# A nanobody against a Planctomycetota acyl carrier protein

A serine in an aspartate-serine-valine motif is the landmark of this site on an acyl carrier protein from Planctomycetota. In this family, that serine normally carries the phosphopantetheine arm. The binder is a 120-residue nanobody, and a script chooses its swaps. Every structure and every effect on binding here is computed, not measured.

Target sequence: MDNPSQLANLEAAESKIIEYLKKIVGGAPRPDDSLAVLGVDSVAMAELTFELEKQFSIQIDDDILDVDTIRELTHYVLSRQKQ

Starting nanobody: QVQLQESGGGLVQPGGSLRLSCAASGSTFTFNIMGWYRQDPGKGRELVALIFVGGKAGYAGSVKGRFTISRDNAKNTVYLEMSSLKPEDTAVYYCNAVYSTRYGGPEPFWGQGTQVTVSS

In silico complex, binder last:
Amino acid sequence: MDNPSQLANLEAAESKIIEYLKKIVGGAPRPDDSLAVLGVDSVAMAELTFELEKQFSIQIDDDILDVDTIRELTHYVLSRQKQ
Amino acid sequence: QVQLQESGGGLVQPGGSLRLSCAASGSTFTFNIMGWYRQDPGKGRELVALIFVGGKAGYAGSVKGRFTISRDNAKNTVYLEMSSLKPEDTAVYYCNAVYSTRYGGPEPFWGQGTQVTVSS
């Protein structure tokens, strides 16, 4: 069970990621939505990785392809920030 | 000027195999992501597969287990190995490559397409 500080950090990062995804693929993305179902193709993936690296000061690697949902993407991003 | 040229399309019977190639010329850089899309007449292009510069690949559900994407970074070339082909795989296949820098943002490039027809 996550502690309150970790949950708040997750929610803040997730909200920011959702905002970017809305700009890239439109609609109203939600945490349980699959990136593939949202239509994240090669162009959208390039845009997403560019913005995530910039905003979170991280390096994205090929392991991003193991990510299915926005919630999982958020955890992936936070895991790269702890470096 | 960057140009993408597809090859390897053709007519094949159901259950057959084809290997598509796409070579990029006119660039001095390695693309961040390369991929294959396909399009039926009168419809939009759909992603078939993509591959990151490090070699990890993603696939549309309809082609998982039958198609394999790969790339040769030294030749700026991406490949699509297609096996167990079905009539619904019939389409024009387009090569895509995306270049991005930390300062320039993503820039996509597209090939002209190669026809794949799966028919008895």

Numbering runs sequentially along each chain, without an antibody scheme. The landmark serine, S42, is hydrogen-bonded by the binder's Y37 and N96. The binder's CDR3 lies along the target helix from V43 to F50, while CDR2 covers target M45 and the acidic stretch from D62 to D66. Each design is built on the best design so far and compared with it.

## The helix face and the acidic stretch

If we introduce P106→K in CDR3, predicted binding loosens. The proline rests against target A46, E47 and F50, whereas the lysine variant has no reliable docked position. Lysine could in principle pair with E47, but it probably lacks the compact shape and backbone restraint that proline supplies.

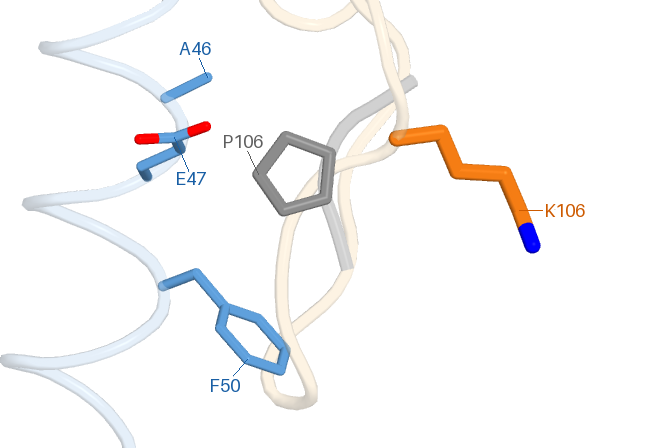
P106→K laid onto the earlier pose near target A46, E47 and F50, with the old side chain gray, the new one orange and target residues blue. Dashes in these pictures mark polar contacts in a single prediction; the text follows the consensus of the predictions, so the two can differ.

The K56→Y variant's modelled grip is far looser than before. In CDR2, K56 forms salt bridges with target D63 and D66, lies against D62 and L65, and hydrogen-bonds to D62 through its backbone. With tyrosine the binding mode becomes uncertain. Losing a positive charge among three aspartates is the likely cost.

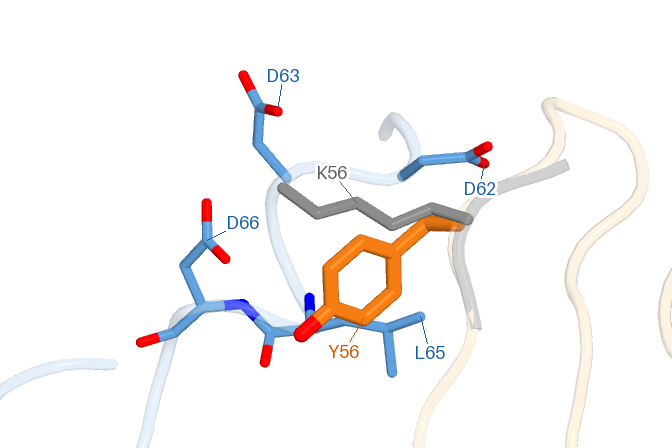
K56→Y laid onto the earlier pose, with target D62, D63, L65 and D66.

For A57→I, V98→Y and G105→L together, the predicted binding outlook is strongly negative. A57 in CDR2 only grazes target L65, and G105 in CDR3 grazes F50, but V98 sits against target V43 and A46. All three swaps add bulk, and the complex no longer settles into a clear arrangement. Crowding is plausible, though this design cannot say where.

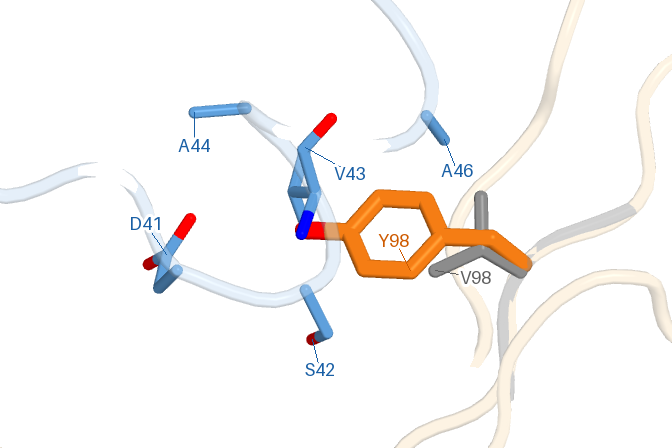
V98→Y laid onto the earlier pose, with target D41, S42, V43, A44 and A46.

The next design combines F52→Y, R102→F and P106→H, and is predicted to bind far more loosely than the best design so far. F52 in CDR2 nestles among target M45, D62, I64 and L65, while R102 in CDR3 only brushes F50 and Q59. Two well-seated residues, F52 and P106, change at once, and no dependable pose remains to tell their effects apart.

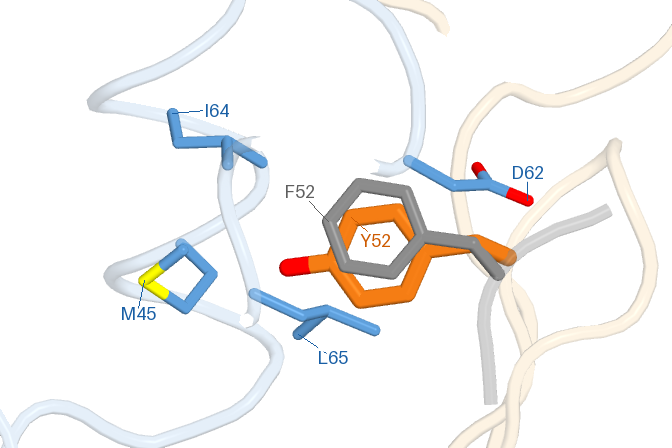
F52→Y with target M45, D62, I64 and L65.

With P108→D, the direction of computed binding is downward. This CDR3 proline makes only glancing contact with target V43, so lost contact hardly explains why the variant's placement is uncertain. The proline may help shape the loop, or an added negative charge may be unwelcome near an acidic target.

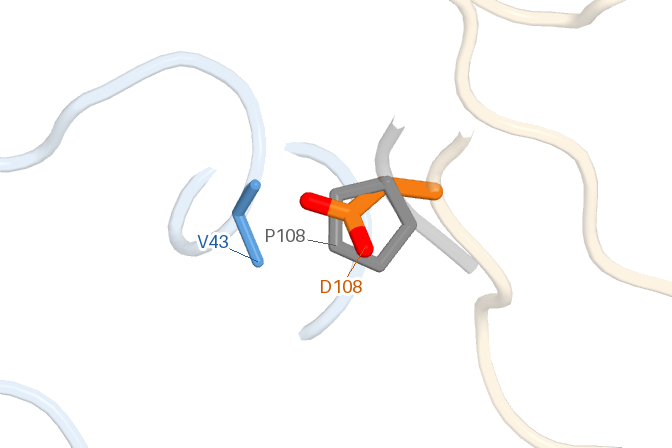
P108→D with target V43.

## The CDR2 aromatic and the CDR3 rim

Making F52→Y, R102→N and G105→P together disfavors binding in the prediction. The variant cannot be placed with confidence. Tyrosine brings a hydroxyl to the largely nonpolar patch around target M45, I64 and L65, asparagine removes a positive charge, and proline restricts a flexible glycine position. Both designs containing Y52 fare poorly, but neither tests it alone.

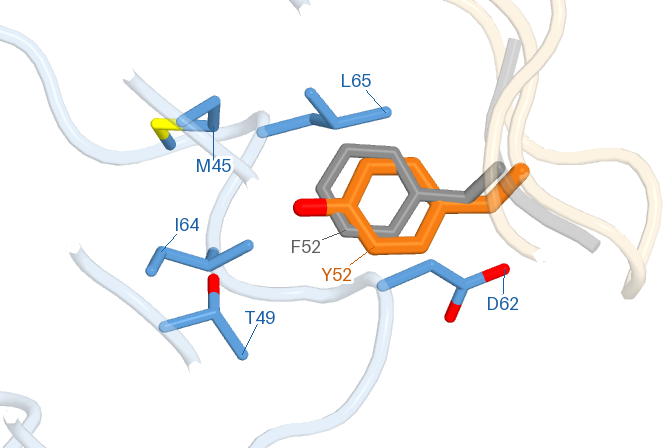
F52→Y with target M45, T49, D62, I64 and L65.

If we introduce P106→D, we see much looser predicted binding. Proline's fit against target A46, E47 and F50 gives way to an unresolved pose. Lysine also does poorly here, so charge is unlikely to be the whole story, but repulsion from E47 could explain why aspartate costs more.

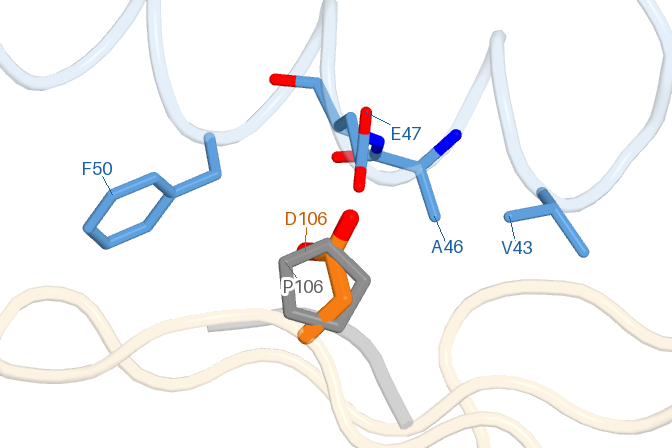
P106→D with target V43, A46, E47 and F50.

The G105→S variant's modelled grip is about the same as before. Serine, like glycine, just skims target F50. This edge position seems to accept a small side chain without profiting from it, and the swap is not kept.

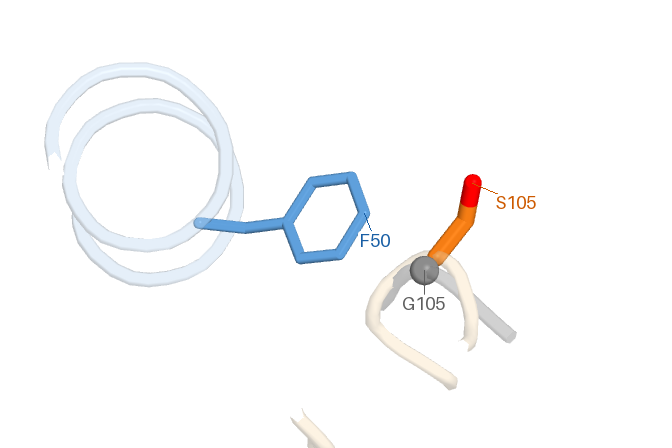
G105→S with target F50.

## The nonpolar contacts around target M45 and A46

For F52→H alone, the binding outlook is likely negative. Phenylalanine lies against target M45, D62, I64 and L65, and the histidine variant has no well-defined pose. Histidine keeps a flat ring but is smaller and more polar, which suggests that this patch wants a hydrophobic one.

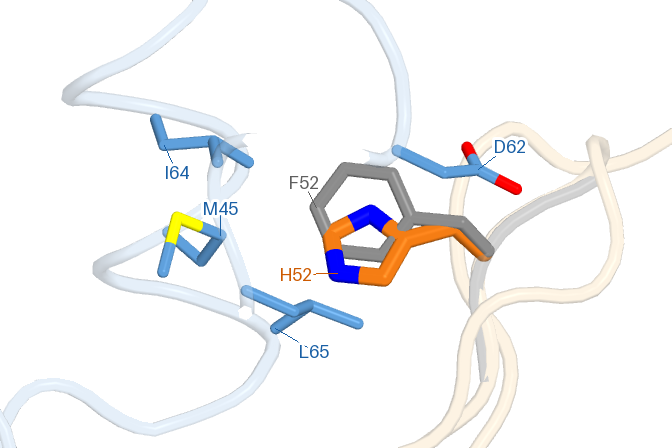
F52→H laid onto the earlier pose, with target M45, D62, I64 and L65.

The swap under evaluation is V98→F, and the result is predicted to be a far looser binder. Valine fits against target V43 and A46, while phenylalanine leaves the docking in doubt. There is probably too little room for a ring so close to the helix, which would also fit the earlier design containing Y98.

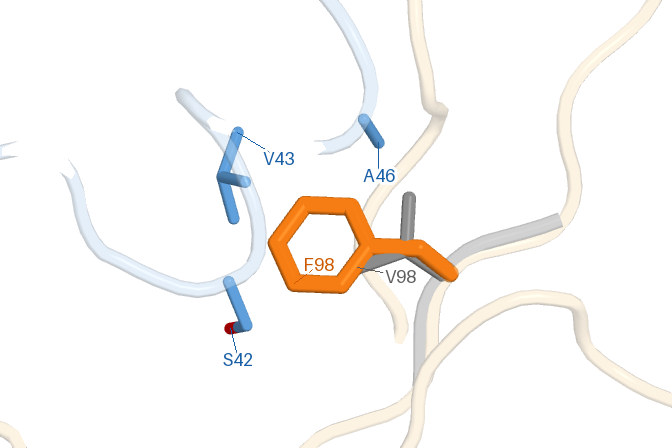
V98→F laid onto the earlier pose, with target S42, V43 and A46.

With I33→P in CDR1, computed binding moves downward. Isoleucine covers target S42, M45 and A46 at the center of the site, and the proline variant finds no convincing position. Proline has less reach and no backbone NH, so it may both leave a gap and disturb the binder's local structure.

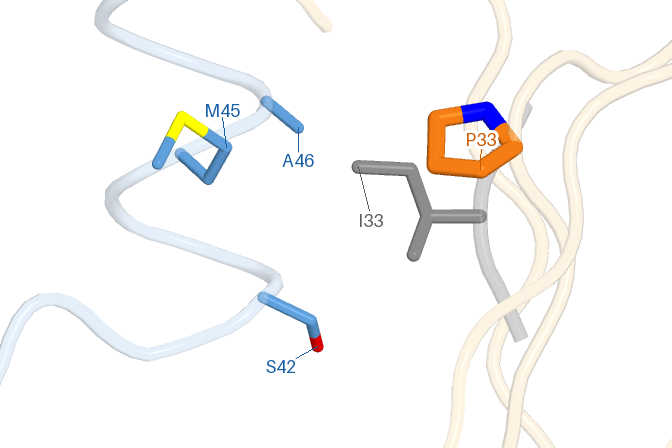
I33→P with target S42, M45 and A46.

## CDR3 and CDR1 along the target helix

Making S100→V, Y103→E and G104→D together in CDR3 favors binding in the prediction. Serine only grazes target F50, whereas valine sits firmly against it. Positions 103 and 104 have no consistent target contact before or after, and the backbone hydrogen bond from binder G55 to target D62 disappears. Better nonpolar contact with F50 is a reasonable explanation, but no design separates the three swaps. All three carry forward in the new best design so far.

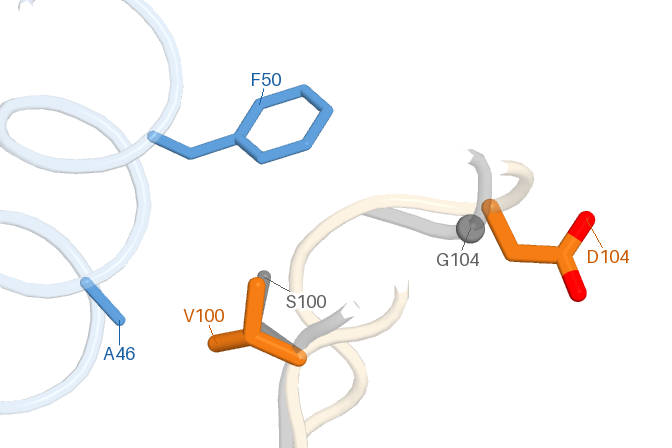
S100→V and G104→D with target A46 and F50.

If we now introduce P106→T, predicted binding loosens. Threonine touches target A46 and E47, just as proline does in this background, so the contacts do not explain the drop. Proline's restraint on the loop may be what is missing.

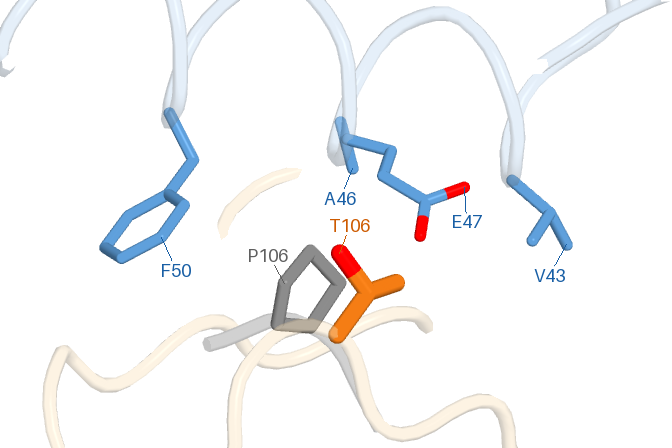
P106→T with target V43, A46, E47 and F50.

With I33→P made in this newer background, the modelled grip is looser than before. This time the pose is readable: proline keeps contact with target S42 but loses M45 and A46. Binder Y37 gains a hydrogen bond to the backbone of target V43, while binder V100 comes away from F50. The extra bond apparently does not repay the lost nonpolar contact.

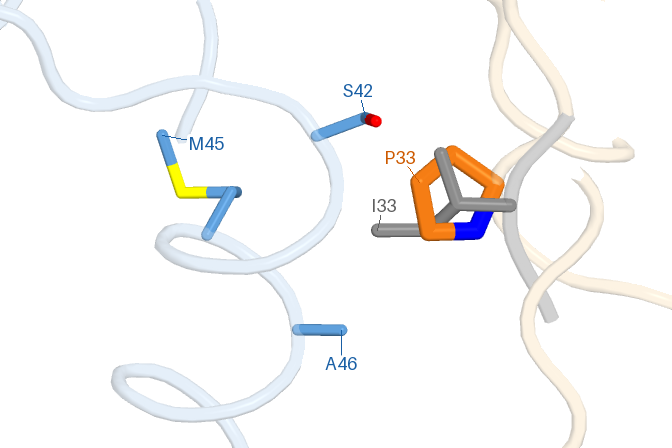
I33→P with target S42, M45 and A46.

For V100→I, the predicted binding outlook is neutral. Isoleucine keeps valine's contact with target F50 and also reaches A46. A little more hydrocarbon seems to add nothing useful here, and valine stays.

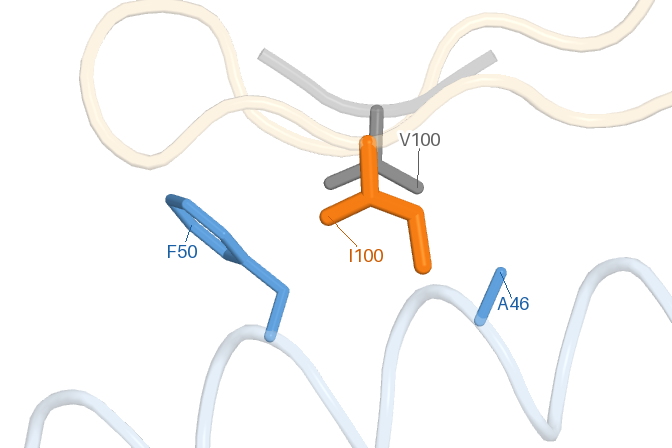
V100→I with target A46 and F50.

## The CDR2 backbone and the helix around target F50

The next swap is G58→S in CDR2, and the result is predicted to bind more tightly than the best design so far. Both residues only brush target L65. The difference appears nearby, where the backbones of binder G55 and K56 gain hydrogen bonds to target D62. Serine is less flexible than glycine and may steady the loop in a shape that presents those backbone groups. S58 carries forward.

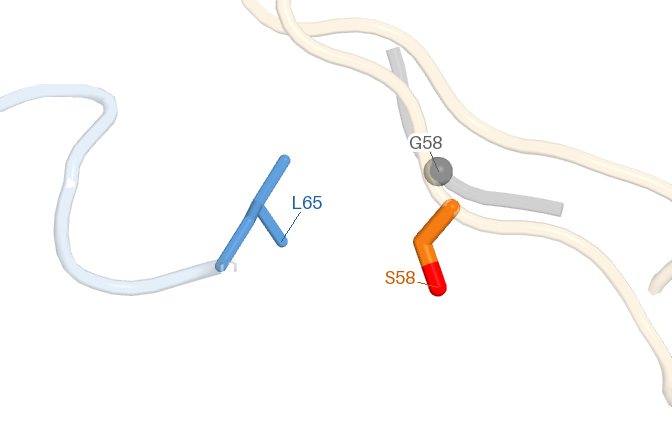
G58→S with target L65.

With P106→A, the direction of computed binding is downward. Alanine keeps contact with target A46 and E47 but loses the contact with F50 that proline makes in this background. Binder V98 picks up target S42 and binder V100 picks up A46, evidently without compensating. Since charged, polar and small nonpolar replacements all do worse, the proline ring itself seems to matter.

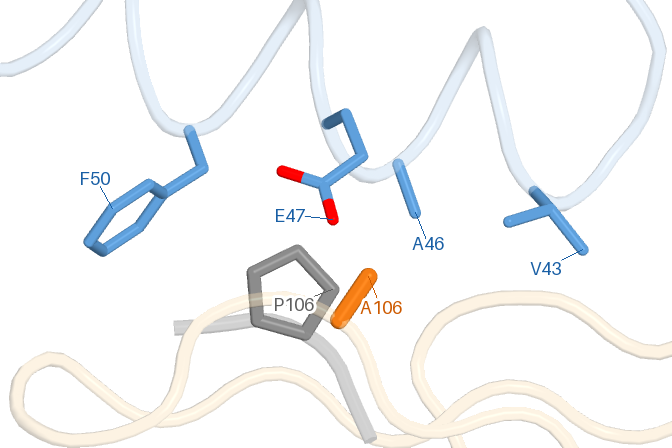
P106→A with target V43, A46, E47 and F50.

The swap V100→R in CDR3 favors binding in the prediction. Where valine touches only target F50, arginine lies along both T49 and F50, hydrogen-bonds to T49 and forms a salt bridge with E53. Its hydrocarbon stem appears to do valine's job, while its charged tip reaches partners that neither valine nor isoleucine can use. R100 is kept.

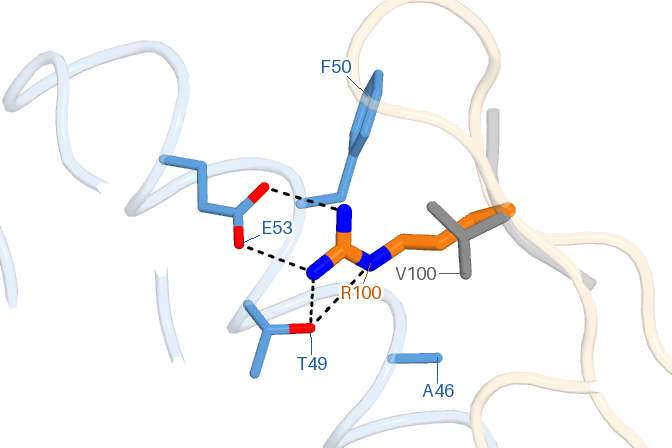
V100→R with target A46, T49, F50 and E53.

## The whole interface

The best design overall carries G58→S, S100→R, Y103→E and G104→D. It is predicted to bind far better than the starting nanobody, although confidence in its modelled interface is only moderate.

Final nanobody: QVQLQESGGGLVQPGGSLRLSCAASGSTFTFNIMGWYRQDPGKGRELVALIFVGGKASYAGSVKGRFTISRDNAKNTVYLEMSSLKPEDTAVYYCNAVYRTREDGPEPFWGQGTQVTVSS

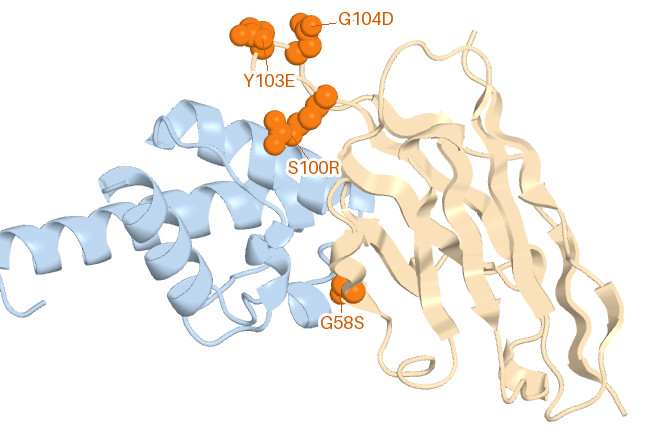
The final complex, with the target pale blue, the binder pale orange and the side chains that differ from the start as orange spheres.

## What the target wants from a binder

The predictions favor a close nonpolar fit at the center: binder I33 over target S42, M45 and A46, a small branched V98 against V43 and A46, and a hydrophobic ring at F52 against M45, I64 and L65. Proline is the preferred residue at binder position 106, beside target A46, E47 and F50. Binder Y37, L47, L50 and N96 surround target D41 and S42, but they are never swapped, so their importance is inferred from contacts alone.

At the edges, the predictions favor positive side chains that reach specific acids: binder K56 for target D63 and D66, and binder R100 for E53. Target D62 takes backbone hydrogen bonds from binder G54, G55 and K56, an arrangement that serine at position 58 may support. Binder E103 and D104 make no steady contact, and their own contribution is unknown.

The swaps that the predictions argue against are an aromatic ring at binder position 98, histidine at 52, loss of the lysine at 56, proline at 33, aspartate at 108 and replacement of P106, especially by an acid next to target E47.